The nanobody in this exercise covers a surface built from helices and loops on a bacterial HPt domain-containing protein. The patch combines aromatic and aliphatic side chains with a run of acidic residues and a few other polar groups.

Target sequence: MNLPDPNAFSLDINDPADAELIEYFLAELPDRIDSIEAAFSNDDYDALSRVAHQLKGAAPGFGFPTIGTEAGKLEQHIRSISDPAEGIDGLRSQVESLISLCSSYIKPV

Starting nanobody: QLQLVESGGGLVQAGGSMRLSCAASRNIAGDLMGWHRQAPGKQRELVAKIYKTTPSYADSVKGRFTISRDNTKNTVYLQMNSLKVEDTAVYYCAALDLKDLEDYWGQGTQVTVSS

In silico complex, binder last:
């Protein structure tokens, strides 16, 4: 028995309408990277968690499960923070990993 | 935030037609819009979706159902023709907001097809 799809929509790159949606998702990644960087720089863990949650939930449906996995790790880490100093060190590594992964899908300038 | 309100459901005889409407609380021209349904004891399934002007359909409804939208009214429609008892379900309007990556759902409208 398969579990229900947690997203309202699961996209198929072979469907021309879905390909356009997937390209839109990729085109928005730079802005999402900027949001992650800004949230981390400001110690805004609510904003950082929010972007991570959005990517965790949506990225697999657009065909990017590794972005979803990496974002999920970041979200879990943020939820577990009780000491900001410790969390900031480990958190930086995960933030950099997520940014690097997202950046690998962005077309060169 | 996006609110979705379905209407147009009810009781219809097999072979009949019915049109569902989904009113959105804001402009939806840039959203992925769709209709799902959930029959008793079954999993919710996507019936139709539309992005901009391009629709797509589940195999079980192709040729019988038509999704469309009127962006000037912020409304999505599902025209259901040649209805079968198997189409009996609660029908939900759904949206994916491409900016915040969130799904939004209506509360559903019951469609009952009697033989």
């Amino acid at each position: 028995m398969n579990l229900p799809d947690p997203n309202a929509f699961s996209l198929d790159i072979n469907d021309p309408a879905d390909a356009e949606l997937i390209e839109y998702f990729l085109a928005e990644l730079p802005d999402r990277i900027d949001s992650i960087e800004a949230a981390f720089s400001n110690d805004d863990y609510d904003a950082l968690s929010r972007v991570a949650h959005q990517l965790k939930g949506a990225a697999p449906g657009f065909g990017f499960p590794t972005i979803g996995t990496e974002a999920g790790k970041l979200e879990q880490h943020i939820r577990s923070i009780s000491d900001p100093a410790e969390g900031i060190d480990g958190l930086r590594s995960q933030v950099e990993s997520l940014i690097s992964l997202c950046s690998s899908y962005i077309k060169p300038v | 935030q996006l609110q979705l309100v379905e209407s147009g459901g009810g009781l219809v005889q097999a072979g009949g037609s019915m049109r569902l409407s989904c009113a959105a609380s804001r402009n939806i021209a840039g959203d992925l819009m769709g209709w799902h349904r959930q029959a008793p004891g079954k999993q919710r399934e996507l019936v139709a979706k539309i992005y901009k002007t391009t629709p797509s359909y589940a195999d079980s409804v192709k040729g019988r159902f038509t999704i469309s939208r009127d962006n000037t009214k912020n409304t999505v429609y599902l025209q259901m023709n040649s209805l079968k008892v198997e189409d009996t379900a609660v029908y939900y309007c759904a949206a994916l907001d491409l900016k915040d990556l969130e799904d939004y759902w209506g509360q559903g409208t019951q469609v009952t097809v009697s033989s």

Both chains are numbered sequentially, without an antibody scheme. On the target, an N-terminal loop presents Pro4, Ala8 and Phe9, and the helices add the hydrophobic Leu21, Tyr24, Phe25, Leu55, Ala58 and Phe62. The nanobody's CDR2 lies by the acidic target residues Asp15, Asp18 and Glu20, while its CDR3 runs from the target's loop across to target Arg32 and Gln54.

Each round mutates the best design so far, called the parent, and is compared with it. All structures and outcomes here are computed predictions, with no experimental measurement behind them.

## Round 1: S56Y

Binder Ser56, in CDR2, only grazes target Asp15. Replacing it with tyrosine is predicted to be deleterious. The ring engages Asp15 no more than serine does, so it probably adds bulk without finding a partner. The starting design remains the parent.

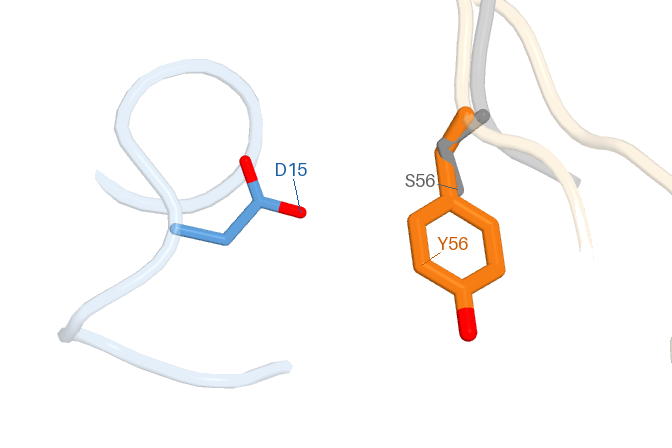
S56Y beside target Asp15, with the old side chain gray, the new one orange and target residues blue, as in all close-ups. Each close-up shows one of several predicted models, with close polar atoms joined by dashes; the discussion ignores those that don't recur across predictions.

## Round 2: D100L

Binder Asp100, in CDR3, hydrogen-bonds to target Gln54 through its backbone. With leucine here the modelled interaction is about as strong as before, and the parent is kept. The hydrogen bond survives, as one might expect of a contact that does not use the side chain.

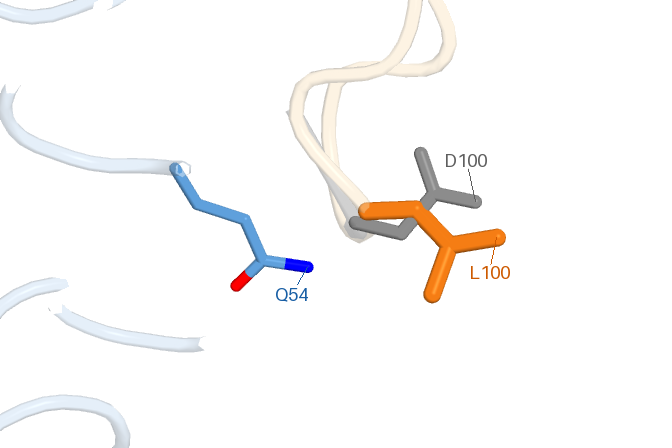
D100L with target Gln54.

## Round 3: L32Y+D103S

Binder Leu32, in CDR1, rests against target Phe9 and Leu21. Binder Asp103, in CDR3, contacts target Asn7 and Ala8 and hydrogen-bonds to the Ala8 backbone. The pair is predicted to be strongly deleterious and is dropped.

No reliable binding arrangement emerges, so there are no new contacts to read. Tyrosine may crowd a site that suits leucine, or serine may fall short of the loop, but the two effects cannot be separated.

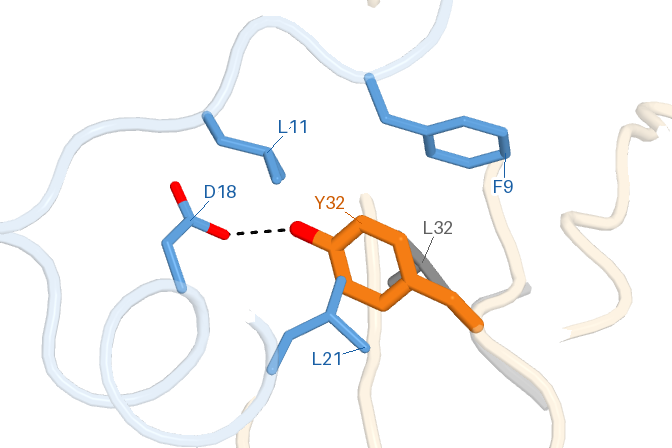
L32Y with target Phe9, Leu11, Asp18 and Leu21.

## Round 4: A95E+L96M

In the binder's CDR3, Ala95 makes marginal contact with target Phe9, while Leu96 lies against target Phe9 and Phe62. The modelled interaction gets weaker, and neither mutation is kept. Both new residues have the same partners as the old ones, so the contacts do not explain the loss. A charge near a hydrophobic patch and the flexibility of methionine are both possible costs.

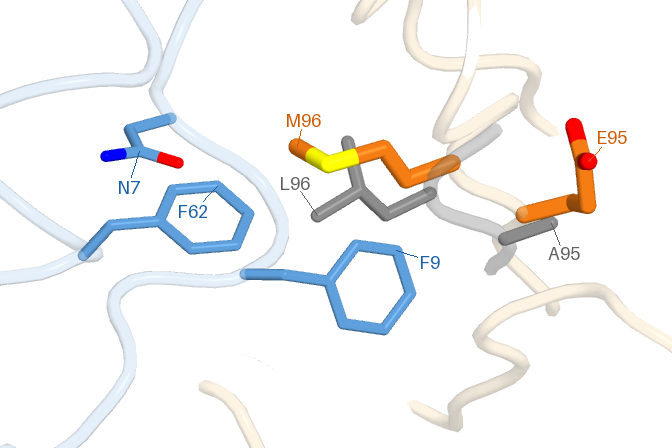
A95E+L96M with target Asn7, Phe9 and Phe62.

## Round 5: K49Y+D100H

Binder Lys49, in CDR2, leans on target Phe9 and forms a salt bridge with target Asp18. Binder Asp100 makes its backbone bond to target Gln54. This combination is predicted to be deleterious, so the parent stands.

Tyr49 touches both of the lysine's partners, but offers Asp18 a hydrogen bond in place of a charge pair. His100 preserves the backbone bond. Elsewhere, binder Ala94 loses target Phe9 and binder Leu101 loses target Phe25. The missing salt bridge is a plausible cause, though this round does not isolate it.

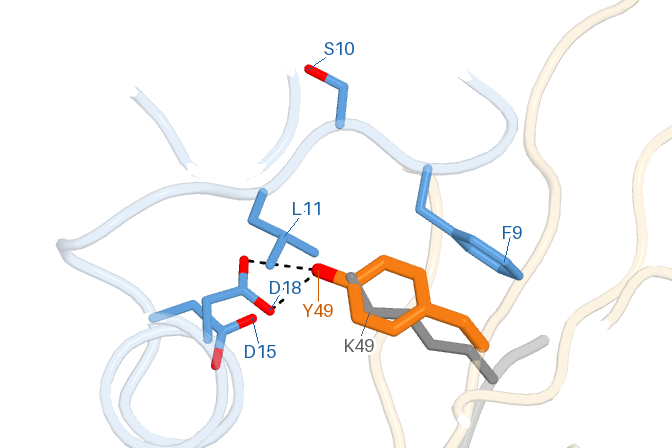
K49Y with target Phe9, Ser10, Leu11, Asp15 and Asp18.

## Round 6: M33L+A95F

Binder Met33, in CDR1, and Ala95, in CDR3, each just brush target Phe9. Mutating them together weakens the modelled interaction, and the variant is discarded. Leu33 and Phe95 are equally marginal in their contact with Phe9. The added ring may be awkward to fit within the nanobody itself, but the interface offers no clear explanation.

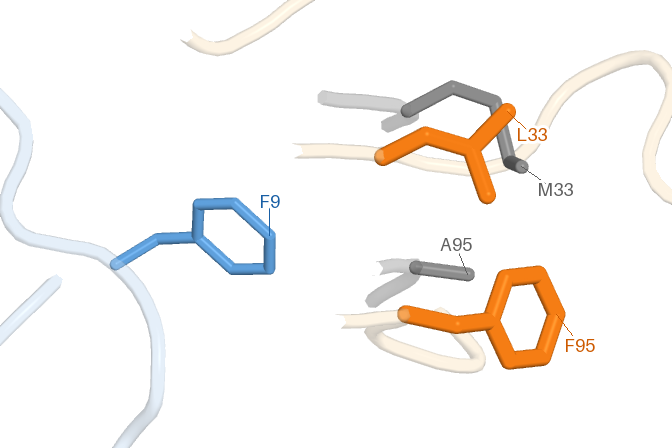
M33L+A95F with target Phe9.

## Round 7: K49N

Binder Lys49, which contacts target Phe9 and pairs with target Asp18, now changes alone. Asparagine is predicted to be strongly deleterious, and lysine stays. The variant cannot be placed on the target with confidence. Asparagine is shorter and uncharged, which suggests that the lysine's reach, its positive charge or both help to position the nanobody.

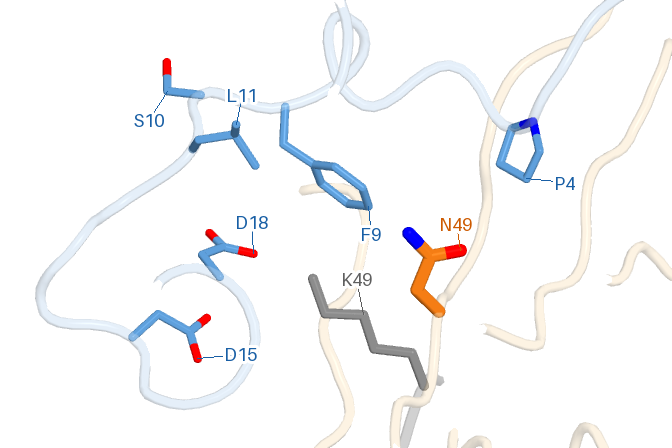
K49N with nearby target residues, including Phe9, Leu11, Asp15 and Asp18.

## Round 8: M33T

Binder Met33, at the fringe of target Phe9, becomes the smaller and more polar threonine. The predicted effect is neutral, and the parent is unchanged. Thr33 also scarcely reaches Phe9, so this side chain probably contributes little to the interface directly.

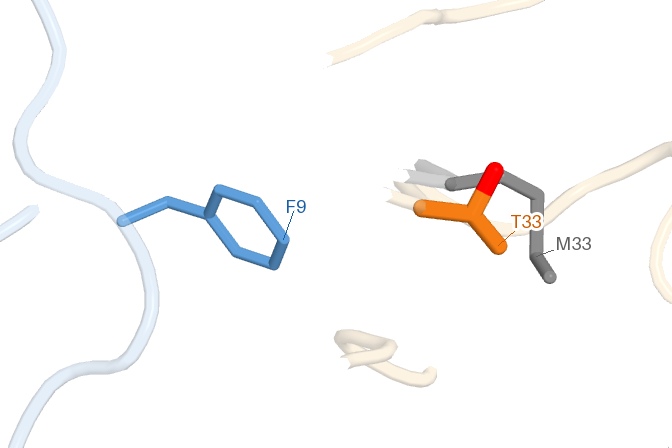
M33T with target Phe9.

## Round 9: A94W+L96F

In the binder's CDR3, Ala94 touches target Phe9, and Leu96 touches target Phe9 and Phe62. Making both aromatic is predicted to be beneficial, and this variant becomes the parent.

Trp94 covers target Ala8 as well as Phe9, while Phe96 keeps both of the leucine's partners. Binder Asp103 gains contact with target Pro4 and a hydrogen bond to the backbone of target Asp5. Meanwhile binder Leu32, Leu46 and Lys49 give up their contact with Phe9. The larger rings seem to take over the packing around this loop, although neither mutation can be credited alone from this round.

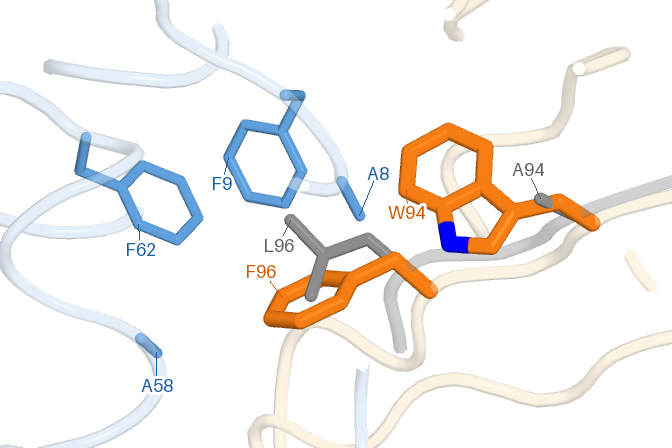
A94W+L96F with target Ala8, Phe9, Ala58 and Phe62.

## Round 10: L101F+E102L

Binder Leu101, in CDR3, nestles among target Phe25, Arg32, Gln54 and Ala58, and its neighbor Glu102 skims target Pro4. The modelled interaction gets weaker, so both mutations are dropped.

Phe101 has the same partners, Leu102 now presses on Pro4, and the backbone of binder Leu98 gains a hydrogen bond to target Tyr24. These additions do not account for a loss. Perhaps the ring fits the site less comfortably than leucine, or removing the glutamate's charge has a cost.

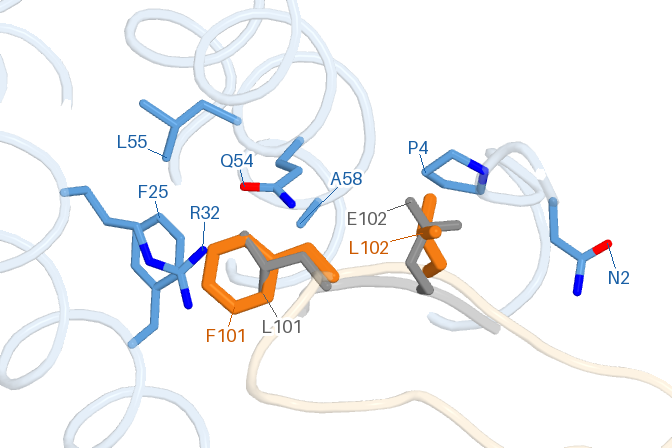
L101F+E102L with target residues including Pro4, Phe25, Arg32, Gln54 and Ala58.

## Round 11: T54A+S56R

In the binder's CDR2, Thr54 sits against target Ala17 and Ser56 lies just within reach of target Asp15. The double mutation is predicted to be deleterious and is not carried forward.

Ala54 still meets Ala17, Arg56 forms a salt bridge with Asp15, and binder Leu32 regains target Phe9. However, binder His36 loses its hydrogen bond to the backbone of target Ala8, and binder Asp103 loses target Pro4 and Asp5. The new charge pair may come at the expense of the fit along the target's N-terminal loop.

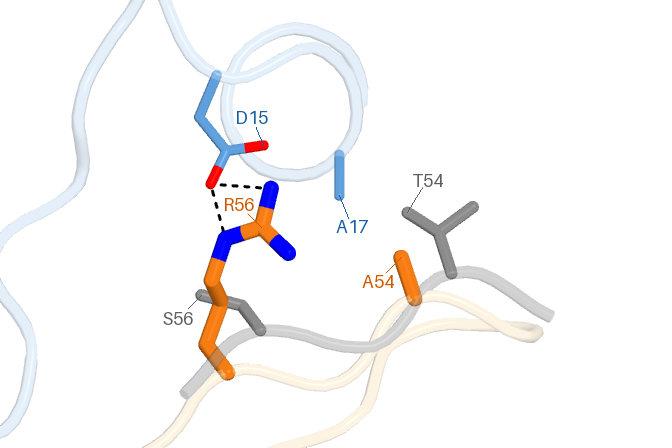
T54A+S56R with target Asp15 and Ala17.

## Round 12: W94Y

Binder Trp94 lies over target Ala8 and Phe9. With tyrosine in its place, the modelled interaction gets weaker, and tryptophan is retained. Tyr94 touches the same residues, while binder Leu32 picks up target Phe9 and binder Phe96 picks up target Pro4. Since no partner is lost, the difference may lie in how fully the broader indole ring covers the loop.

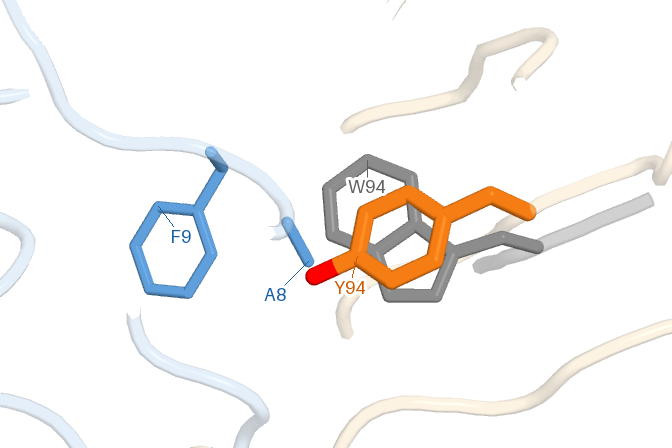
W94Y with target Ala8 and Phe9.

## Round 13: K49N+F96V

In the current parent, binder Lys49 pairs with target Asp18, and binder Phe96 contacts target Phe9 and Phe62. The modelled interaction becomes much weaker, and the variant is rejected.

The nanobody shifts on the target. Asn49 now meets target Phe9 and hydrogen-bonds to the backbone of target Gly61, while Val96 has no consistent partner. Other contacts form, but binder Trp94 leaves Ala8 and Phe9, and binder His36 loses its bond to Ala8. The result agrees with round 7, and shrinking residue 96 may add to the damage.

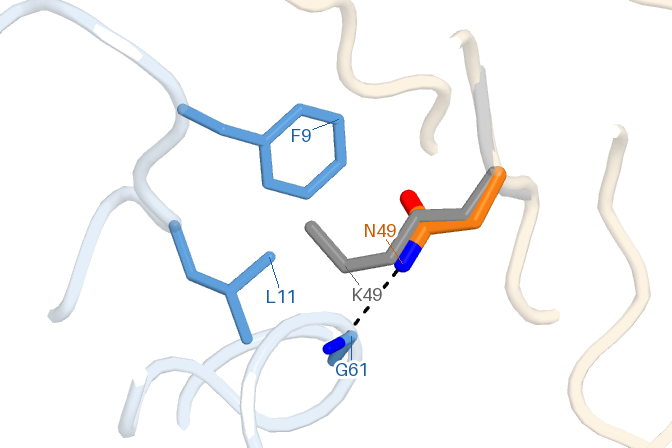
K49N with target Phe9, Leu11 and Gly61, the parent being superimposed on the variant's pose.

## Round 14: K49S+Y51F

Binder Lys49 holds the salt bridge to target Asp18, and Tyr51, also in CDR2, rests on target Glu20 and Leu21. These mutations are predicted to be strongly deleterious, leaving the parent in place.

Again the nanobody moves. Ser49 finds no lasting contact, although Phe51 adds target Tyr24 to the tyrosine's partners. Target Ala8 loses its hydrogen bond with binder His36 and its contact with binder Trp94, and binder Leu101 loses target Phe25. A short, neutral residue at 49 is the likely culprit given round 7, but Y51F may contribute.

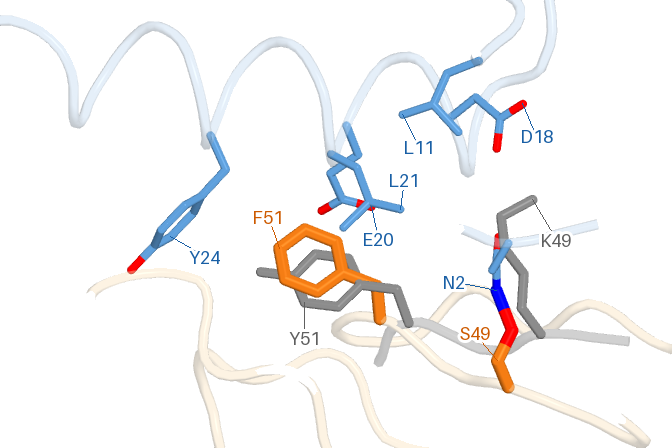
K49S+Y51F with target residues including Asp18, Glu20, Leu21 and Tyr24.

## Round 15: S56I

Binder Ser56, in glancing contact with target Asp15, becomes the branched, hydrophobic isoleucine. The change is predicted to be deleterious, so serine stays.

Ile56 reaches target Asp15, Ala17 and Asp18, and binder Leu32 regains target Phe9. But binder Trp94 loses target Ala8, and binder Asp103 loses target Pro4 and Asp5. Tyrosine, arginine and isoleucine differ in chemistry yet all exceed serine in size, which suggests that bulk here disturbs how the nanobody sits.

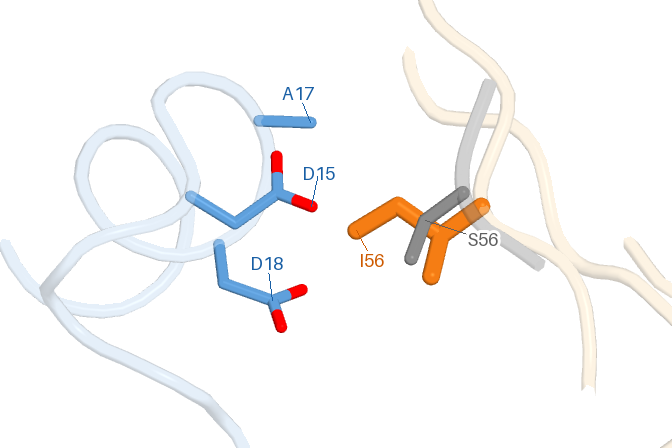
S56I with target Asp15, Ala17 and Asp18.

## Round 16: Y51F+F96L

Binder Tyr51 contacts target Glu20 and Leu21. Binder Phe96, which lies against target Phe9 and Phe62, returns to its starting leucine. The modelled interaction weakens, and the parent is kept.

Phe51 again adds target Tyr24, and Leu96 keeps both aromatic partners. Binder Asp103 loses the contacts with target Pro4 and Asp5 that appeared in round 9. Either the missing hydroxyl at 51 or the missing ring at 96 could be responsible.

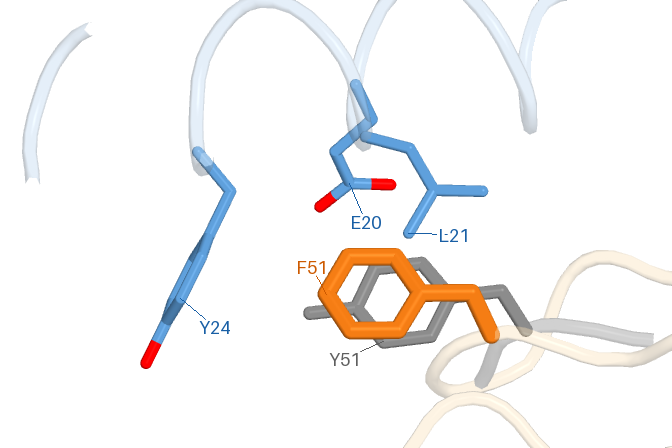
Y51F with target Glu20, Leu21 and Tyr24.

## Round 17: F96H

Binder Phe96, next to target Phe9 and Phe62, changes to histidine. The modelled interaction gets stronger, making this the new parent.

His96 touches both phenylalanines, and binder Trp105, in the framework, gains contact with target Ala8. Binder Asp103 loses target Pro4 and Asp5, so those contacts appear dispensable and are unlikely to explain the earlier losses by themselves. A smaller, more polar ring may preserve flat packing while letting its neighbors settle, though the contacts do not establish this.

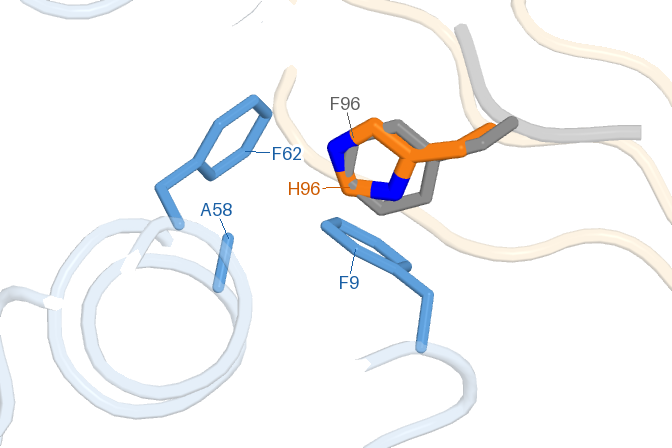
F96H with target Phe9, Ala58 and Phe62.

## Round 18: Y51V+D100S

Binder Tyr51 lies on target Glu20 and Leu21, and binder Asp100 bonds through its backbone to target Gln54. The pair is predicted to be strongly deleterious and is not adopted.

Val51 touches target Ala17, Glu20, Leu21 and Tyr24, and Ser100 keeps the backbone bond. Binder Thr54 and Glu102 gain hydrogen bonds to target Glu20 and Gln54 respectively, and binder Trp105 reaches target Pro4. None of this explains so large a loss. Because position 100 tolerates leucine in round 2, suspicion falls on removing the ring at 51, but Y51V is never tested alone.

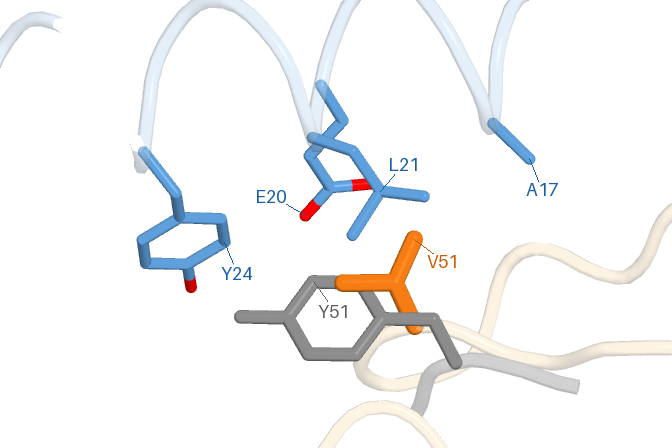
Y51V with target Ala17, Glu20, Leu21 and Tyr24.

## The resulting design

The best design is the parent from round 17, which carries A94W+L96H relative to the start. Its modelled interaction is much stronger than that of the starting nanobody, and its interface is predicted with confidence.

Final nanobody: QLQLVESGGGLVQAGGSMRLSCAASRNIAGDLMGWHRQAPGKQRELVAKIYKTTPSYADSVKGRFTISRDNTKNTVYLQMNSLKVEDTAVYYCWAHDLKDLEDYWGQGTQVTVSS

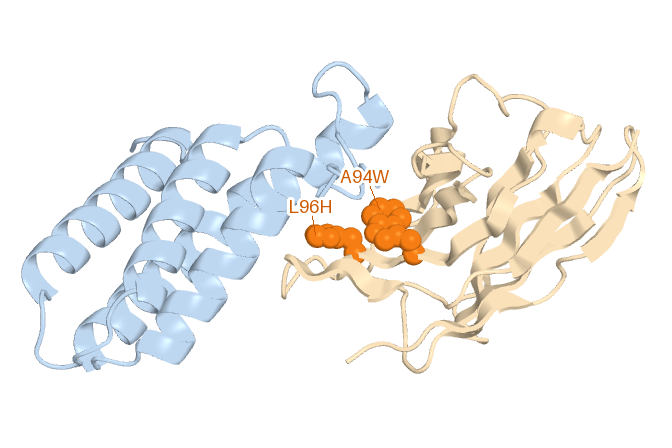
The whole final complex, with the target pale blue, the binder pale orange and the side chains of A94W+L96H as orange spheres.

## What this target wants from a binder

The predictions favor rings around target Ala8, Phe9 and Phe62. At binder position 94, tryptophan does better than tyrosine, and at 96, histidine does better than phenylalanine. Binder Leu32 and Trp105 complete the packing on the target's loop, and binder His36 hydrogen-bonds to its backbone.

Along the acidic stretch, they favor a long, positive side chain at binder position 49, where lysine pairs with target Asp18. Every variant lacking it is predicted to bind more weakly. Binder Lys52 makes a similar pair with target Glu20, though it is never varied. Tyrosine is the safest choice at binder position 51, on the evidence of double mutants only.

On the helices, the favored design keeps binder Leu98 against target Leu21, Tyr24 and Phe62, and binder Leu101 against target Phe25, Leu55 and Ala58. The CDR3 backbone supplies hydrogen bonds to target Arg32 and Gln54. Binder positions 33 and 100 each accept a quite different side chain without predicted gain or loss.

The predictions argue against short, neutral residues at binder position 49 and against bulk at 56. More tentatively, since those mutations come in pairs, they discourage larger residues at 32, 95 and 101. Extra contacts alone are a poor guide: what the predictions favor is a close fit around target Phe9 with the salt bridge to target Asp18 intact.